The target is a LytR/AlgR family response regulator transcription factor from Spirosoma, or possibly one domain of it.

Target sequence: MNAPLPPLSKLIKIPGIASPVQSETISHFEGFGNYSRLFFLGKSAPVVVSQTLKLFELQLPNFLRVSKSHLVNPQHIISLDNLKGRSNQLTLSNEVFVPVSRRRIDGIRTQLSVQGVH

Starting design, a 71-residue minibinder: ESEREKAIREMSKELRAFQEDRKENGEKPLTAKEEFKDGLILFQGYREQNGLKPLTEKELKSLYREVKARQ

Structure prediction before any mutation:
Amino acid sequence: MNAPLPPLSKLIKIPGIASPVQSETISHFEGFGNYSRLFFLGKSAPVVVSQTLKLFELQLPNFLRVSKSHLVNPQHIISLDNLKGRSNQLTLSNEVFVPVSRRRIDGIRTQLSVQGVH
Amino acid sequence: ESEREKAIREMSKELRAFQEDRKENGEKPLTAKEEFKDGLILFQGYREQNGLKPLTEKELKSLYREVKARQ
């Protein structure tokens, strides 16, 4: 009798990184138009990658595009703060603060409520 | 082959690889202006990822000029 298979981990191939990367090790991406910075959990230094956020968004459909410049792994979101007169921001498990655009905030808030993030 | 010649060859190779990756993924190729700005940032990132000594901005630009001159 075979044990049930664990949920599949998604491996993605990232240009400039020799081994495929497990998606759950990724905290977030920062976009700079023609390139991105990839941030891993437990590492302070990002990796510069040649792909845009749009491409990573297609490869990682469960990640949240929270602004023009940020694509975030929802598994690592700790909280969403909504300060009057300021940008809404997410706090990630690595203590990074990520802005959420006004256009996207309602959709993001709804998504996080479904996932039980407070 | 001198260290400078090696760096020129590697930069030429990696800038071509960046453009090929963009093409394979349906992204617009970098223009020459974008290559000069963003391509050099990408090349420095490549060097750091592979444990290579980072180059100064002046060195990167000098190598880039030679890479383009040989095309």

The target's site includes loop residues Pro15, Asn34, Tyr35, Ser50 and Thr52, along with Val47 on a strand and Leu55 on a helix. The binder meets it with two helices and their connecting loop. All structures and binding outcomes here are computed predictions rather than laboratory measurements. Each trial mutates the working design, meaning the best design so far.

Problem 1. Binder Ile41, on helix 2, rests against target Tyr35. Claim: the Ile41Arg variant and the working design are predicted to bind about equally. True or false?

Solution. False; the variant is predicted to bind worse and is dropped. It has no reliable pose, but a charged side chain plausibly covers the aromatic ring less well than isoleucine.

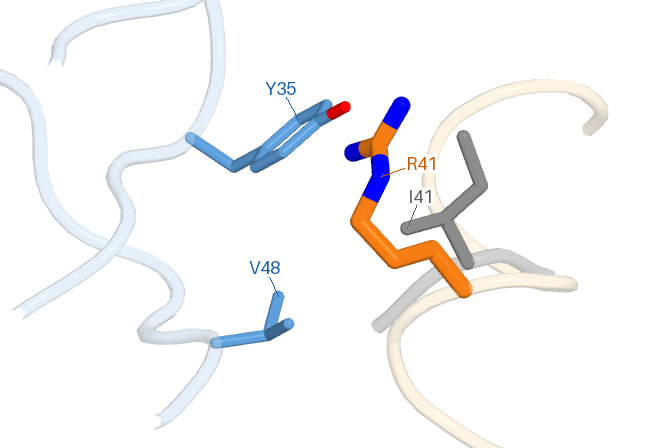
Ile41Arg is overlaid on the earlier pose, with the old side chain gray, the new one orange, and target Tyr35 and Val48 blue. Only one of the repeated predictions is pictured each time, with dashes for its possible hydrogen bonds; the text goes by what most predictions agree on, which may be fewer bonds.

Problem 2. Binder Asp38, on helix 2, hydrogen-bonds to target Asn34 and lies against both it and Tyr35. Would you say Asp38Leu makes predicted binding tighter or looser?

Solution. Much looser in the prediction, so Asp38 stays. The new contacts are uncertain, but leucine's side chain cannot hydrogen-bond, which likely matters beside the target's amide.

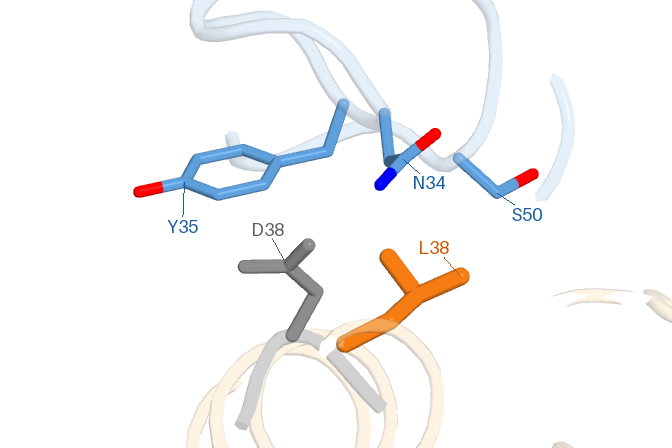
Asp38Leu is overlaid on the earlier pose beside target Asn34, Tyr35 and Ser50.

Problem 3. Binder Asp21, on helix 1, touches target Pro15. Would the Asp21His variant be predicted to bind less well than the working design?

Solution. Yes, weaker binding is predicted, and Asp21 stays. Without a dependable pose, we can only suppose that a small carboxylate suits this spot better than a bulkier ring.

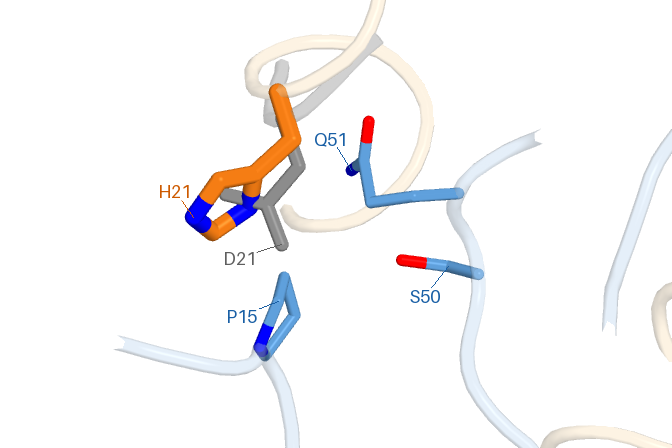
Asp21His is superimposed on the earlier pose near target Pro15, Ser50 and Gln51.

Problem 4. On binder helix 2, Asp38 bonds to target Asn34, while Asp38, Ile41 and Leu42 all touch target Tyr35. Leu42 also reaches target Val49 and Ser50. What's the verdict on Asp38Gln+Ile41Arg+Leu42Arg?

Solution. Unfavourable, with far weaker predicted binding, so the set is discarded. The variant cannot be placed reliably. Long polar side chains may spoil the packing around Tyr35, though the blame cannot be apportioned.

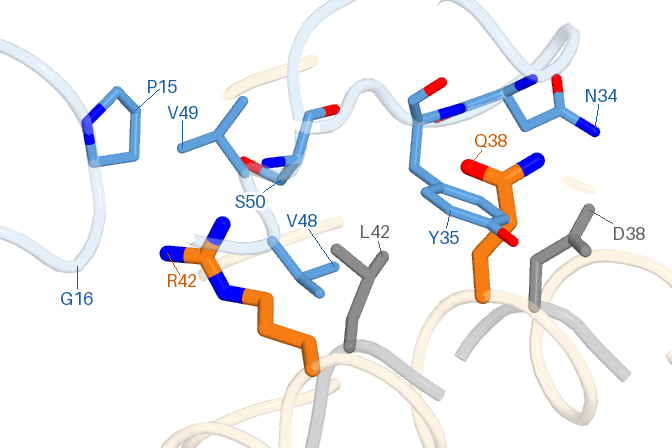
Leu42Arg+Asp38Gln is overlaid on the earlier pose near target residues including Asn34, Tyr35 and Ser50.

Problem 5. Binder Phe18, on helix 1, only grazes target Ser50. Is Phe18Val expected to enhance or reduce affinity?

Solution. It is expected to reduce affinity and is dropped. No trustworthy pose emerges, and so faint a contact explains little; perhaps the ring's bulk supports the surrounding interface.

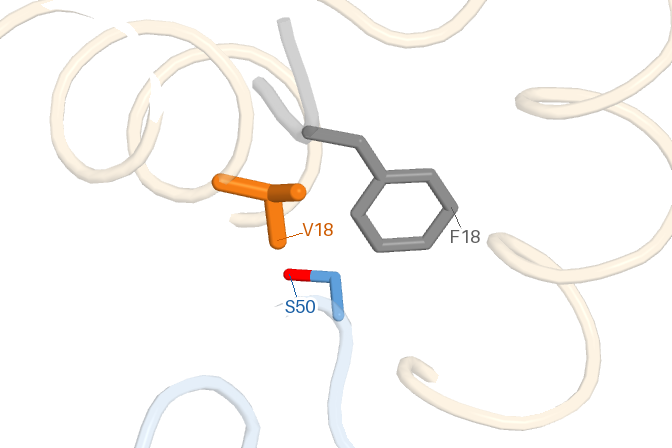
Phe18Val is shown with target Ser50.

Problem 6. Return to binder Asp38, which contacts target Asn34 and Tyr35. Claim: Asp38Glu leaves predicted binding about the same. True or false?

Solution. False; predicted binding is worse, and aspartate remains. The new geometry is unresolved, but glutamate keeps the charge while adding a carbon, suggesting that reach matters too.

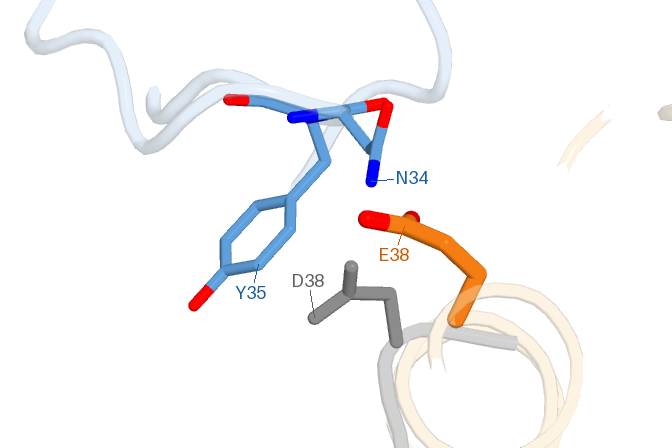
Asp38Glu is overlaid on the earlier pose beside target Asn34 and Tyr35.

Problem 7. Binder Asp21 touches target Pro15, its helix neighbour Arg22 hydrogen-bonds to target Asn34, and Leu30 in the binder's loop leans on that same asparagine. Can you tell me whether Asp21Tyr+Arg22Tyr+Leu30His is predicted to bind more tightly or more loosely?

Solution. Far more loosely, the prediction says, and none is kept. No pose is convincing. Disrupting the contacts around Asn34 is a plausible cause, but no mutation is isolated.

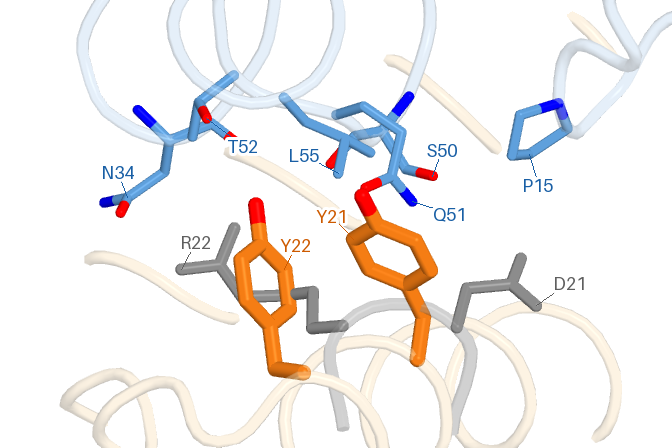
Asp21Tyr+Arg22Tyr is superimposed on the earlier pose near target residues including Pro15, Asn34 and Gln51.

Problem 8. Binder Asn25, on helix 1, rests on target Leu55. On binder helix 2, Glu34 hydrogen-bonds to target Asn34, and Leu42 meets target Tyr35, Val49 and Ser50. Would the Asn25Glu+Glu34Leu+Leu42Phe variant be expected to bind less well than the working design?

Solution. Yes, weaker binding is expected, so the working design stands. The variant's placement is uncertain; a lost hydrogen bond, an oversized ring or the relocated charge could each contribute.

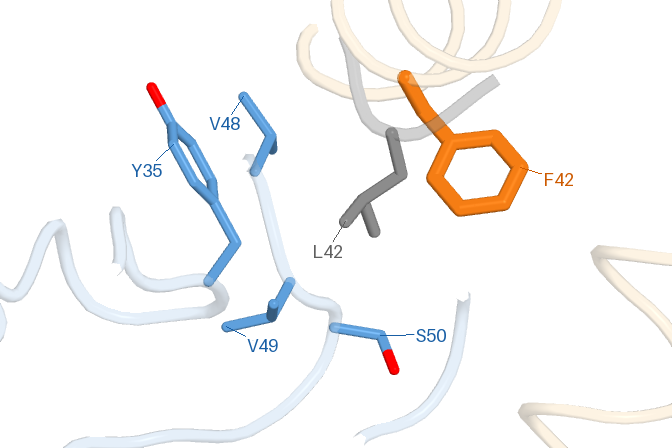
Leu42Phe is overlaid on the earlier pose beside target Tyr35, Val48, Val49 and Ser50.

Problem 9. In the binder's loop, Glu27 hydrogen-bonds to target Thr52 and Leu30 touches target Asn34, while binder Leu42 sits against target Tyr35, Val49 and Ser50. What's the verdict on Glu27Lys+Leu30Phe+Leu42Glu?

Solution. Unfavourable: predicted binding falls sharply, and the set is dropped. There is no reliable pose to inspect. A carboxylate against a largely nonpolar patch may be costly, but so may the loop mutations.

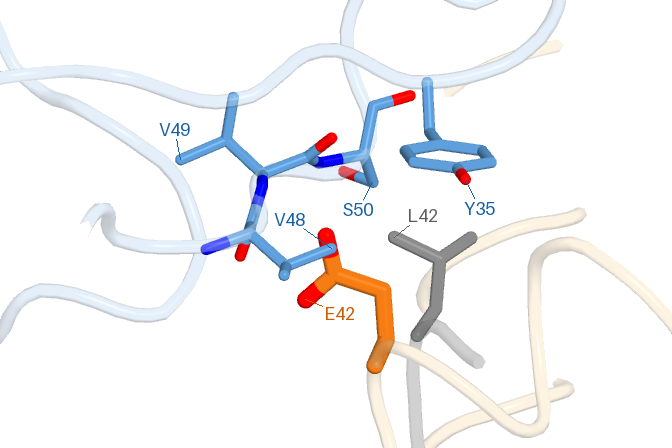
Leu42Glu is overlaid on the earlier pose beside target Tyr35, Val48, Val49 and Ser50.

Problem 10. Take binder Leu42 alone, against target Tyr35, Val49 and Ser50. Is Leu42Val expected to be affinity-enhancing or affinity-reducing?

Solution. It is expected to be strongly enhancing, and it joins the working design. Valine keeps Tyr35 and Ser50 but gives up Val49. On helix 1, binder Phe18 now settles against target Ser50, and binder Asp21 hydrogen-bonds to target Gln51. A shorter, still nonpolar side chain probably lets both helices seat better.

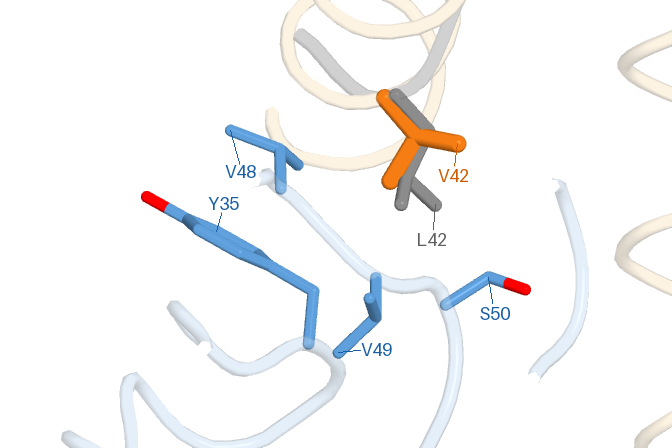
Leu42Val is shown with target Tyr35, Val48, Val49 and Ser50.

Problem 11. Binder Tyr46, on helix 2, makes no consistent contact with the target. Claim: the Tyr46Asp variant and the working design are predicted to bind about equally. True or false?

Solution. False; predicted binding is far worse, so Tyr46 stays. The pose becomes uncertain, and interface contacts do not explain the loss. The ring may support the binder's own fold, and aspartate is also a poor helix former.

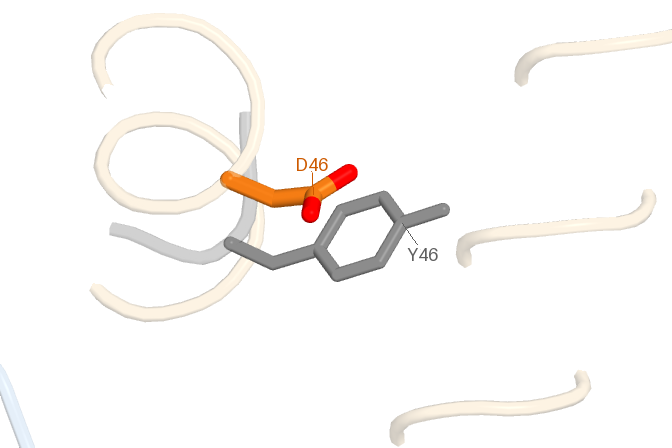
Tyr46Asp is overlaid on the earlier pose, with no target residue near enough to draw.

Problem 12. Binder Glu14, on helix 1, has no lasting target contact. On binder helix 2, Glu34 hydrogen-bonds to target Asn34 and Gln49 lies against target Val47. Would you tell me whether Glu14Arg+Glu34Asp+Gln49Asn tightens or loosens predicted binding?

Solution. Predicted binding tightens, and all three mutations are carried forward. Arg14 still has no steady target partner, Asp34 keeps the bond to target Asn34, and Asn49 only brushes target Gly16, Ile17, Val47 and Val48. These contacts do not explain the gain, and no single mutation can take credit.

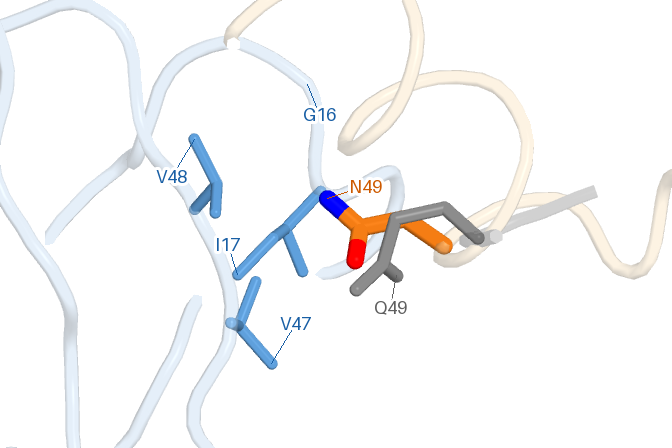
Gln49Asn is shown with target Gly16, Ile17, Val47 and Val48.

Problem 13. Glu27, in the binder's loop, hydrogen-bonds to target Thr52. Would the Glu27Tyr variant be predicted to bind less well than the working design?

Solution. No, comparable binding is predicted, and Glu27 stays. Tyrosine keeps the bond and lays its ring against target Thr52 and Leu55, but binder Asp34 loses its bond to target Asn34. Gain and loss may cancel.

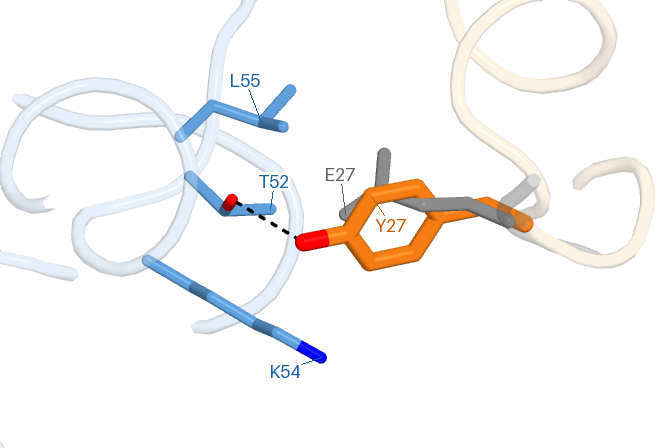
Glu27Tyr is shown with target Thr52, Lys54 and Leu55.

Problem 14. Binder Asn25 rests against target Leu55. What's the verdict on Asn25Gly?

Solution. Unfavourable, with weaker predicted binding, so Asn25 remains. Glycine merely skims target Lys54 and Leu55. Binder Asp21 switches its hydrogen bond from target Gln51 to Ser50 and touches Pro15, while binder Glu27 loses its bond to target Thr52. Removing the side chain likely costs packing and loosens the end of helix 1.

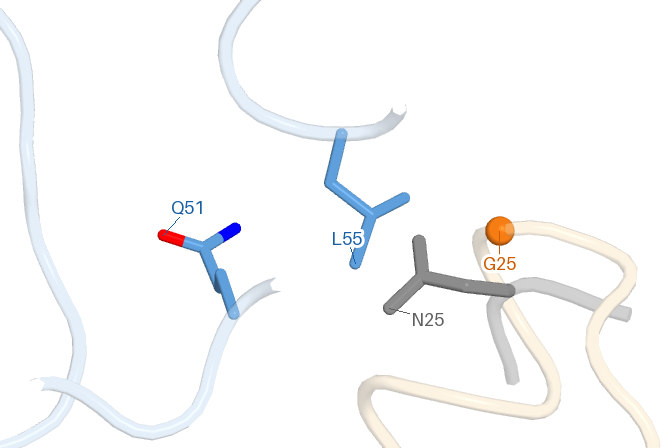
Asn25Gly is shown with target Gln51 and Leu55.

Problem 15. Consider again binder Glu27 and its hydrogen bond to target Thr52. Is Glu27Leu expected to enhance or reduce affinity?

Solution. It is expected to do neither, and is not adopted. Leucine loses the bond and only lightly touches target Thr52 and Leu55. The bond probably contributes little, perhaps because water can replace it.

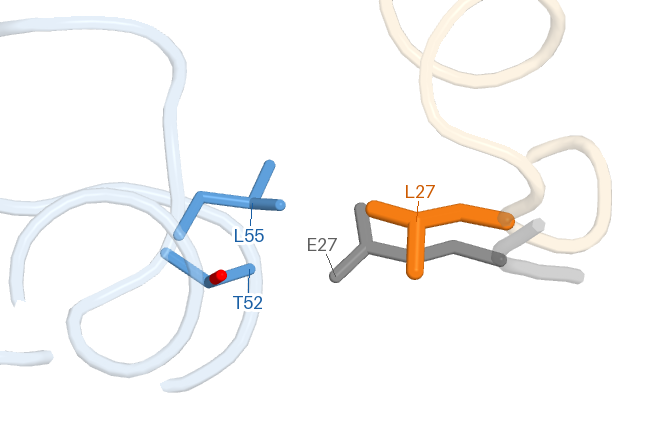
Glu27Leu is shown with target Thr52 and Leu55.

Problem 16. Binder Phe18 now lies against target Asn34 and Ser50. Claim: Phe18Trp leaves predicted binding about the same. True or false?

Solution. False; the variant is predicted to bind better and becomes the working design. Tryptophan keeps those contacts and hydrogen-bonds to the backbone of Ser50, although binder Asp38 stops packing against target Asn34. The likely advantage is the indole NH, a donor that phenylalanine lacks, on a ring that preserves the bulk valine removes.

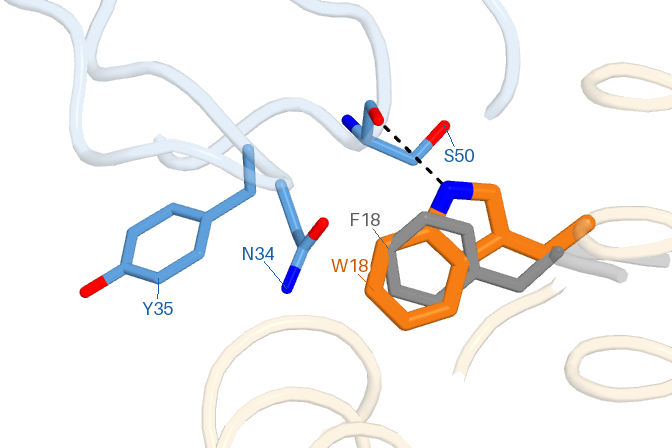
Phe18Trp is shown with target Asn34, Tyr35 and Ser50.

The best design overall carries Glu14Arg+Phe18Trp+Glu34Asp+Leu42Val+Gln49Asn. It is predicted to bind far better than the start, with a confidently modelled interface.

Final sequence: ESEREKAIREMSKRLRAWQEDRKENGEKPLTAKDEFKDGLIVFQGYRENNGLKPLTEKELKSLYREVKARQ

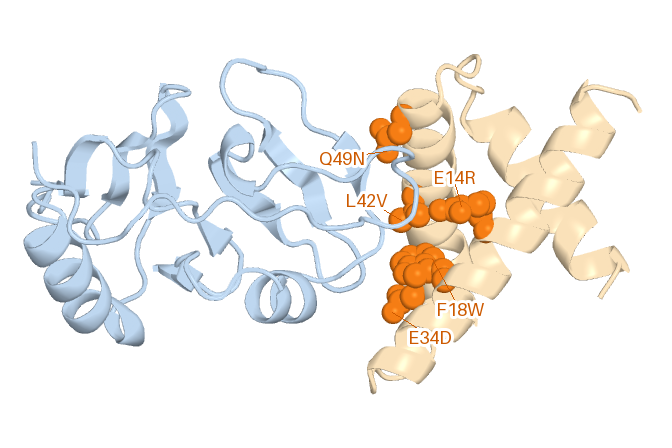
The whole final complex shows the target in pale blue and the binder in pale orange, with side chains that differ from the start as orange spheres.

What, then, does this target want? Around target Asn34, the predictions favour hydrogen-bonding partners: binder Arg22, Asp34 and Asp38, with Leu30 alongside. Against target Tyr35 they favour nonpolar side chains, isoleucine at binder position 41 and especially the compact valine at 42. At binder position 18 they favour a large aromatic residue that can donate a hydrogen bond to the backbone of target Ser50.

Around this centre, binder Asp21 bonds to target Gln51, and binder Asn25 covers target Leu55. In the final model, binder Asn49 and Asn50 also bond to the backbones of target Val48 and Gly16, respectively. Binder position 27 is permissive, accepting glutamate, tyrosine or leucine about equally.

On the binder, the predictions argue against leucine or glutamate at 38, arginine at 41, histidine at 21, valine at 18 and glycine at 25. Charged or aromatic residues at 42 also fare poorly, though they appear only alongside other mutations. Finally, the predictions favour keeping Tyr46 over replacing it with aspartate, even though it makes no steady contact with the target.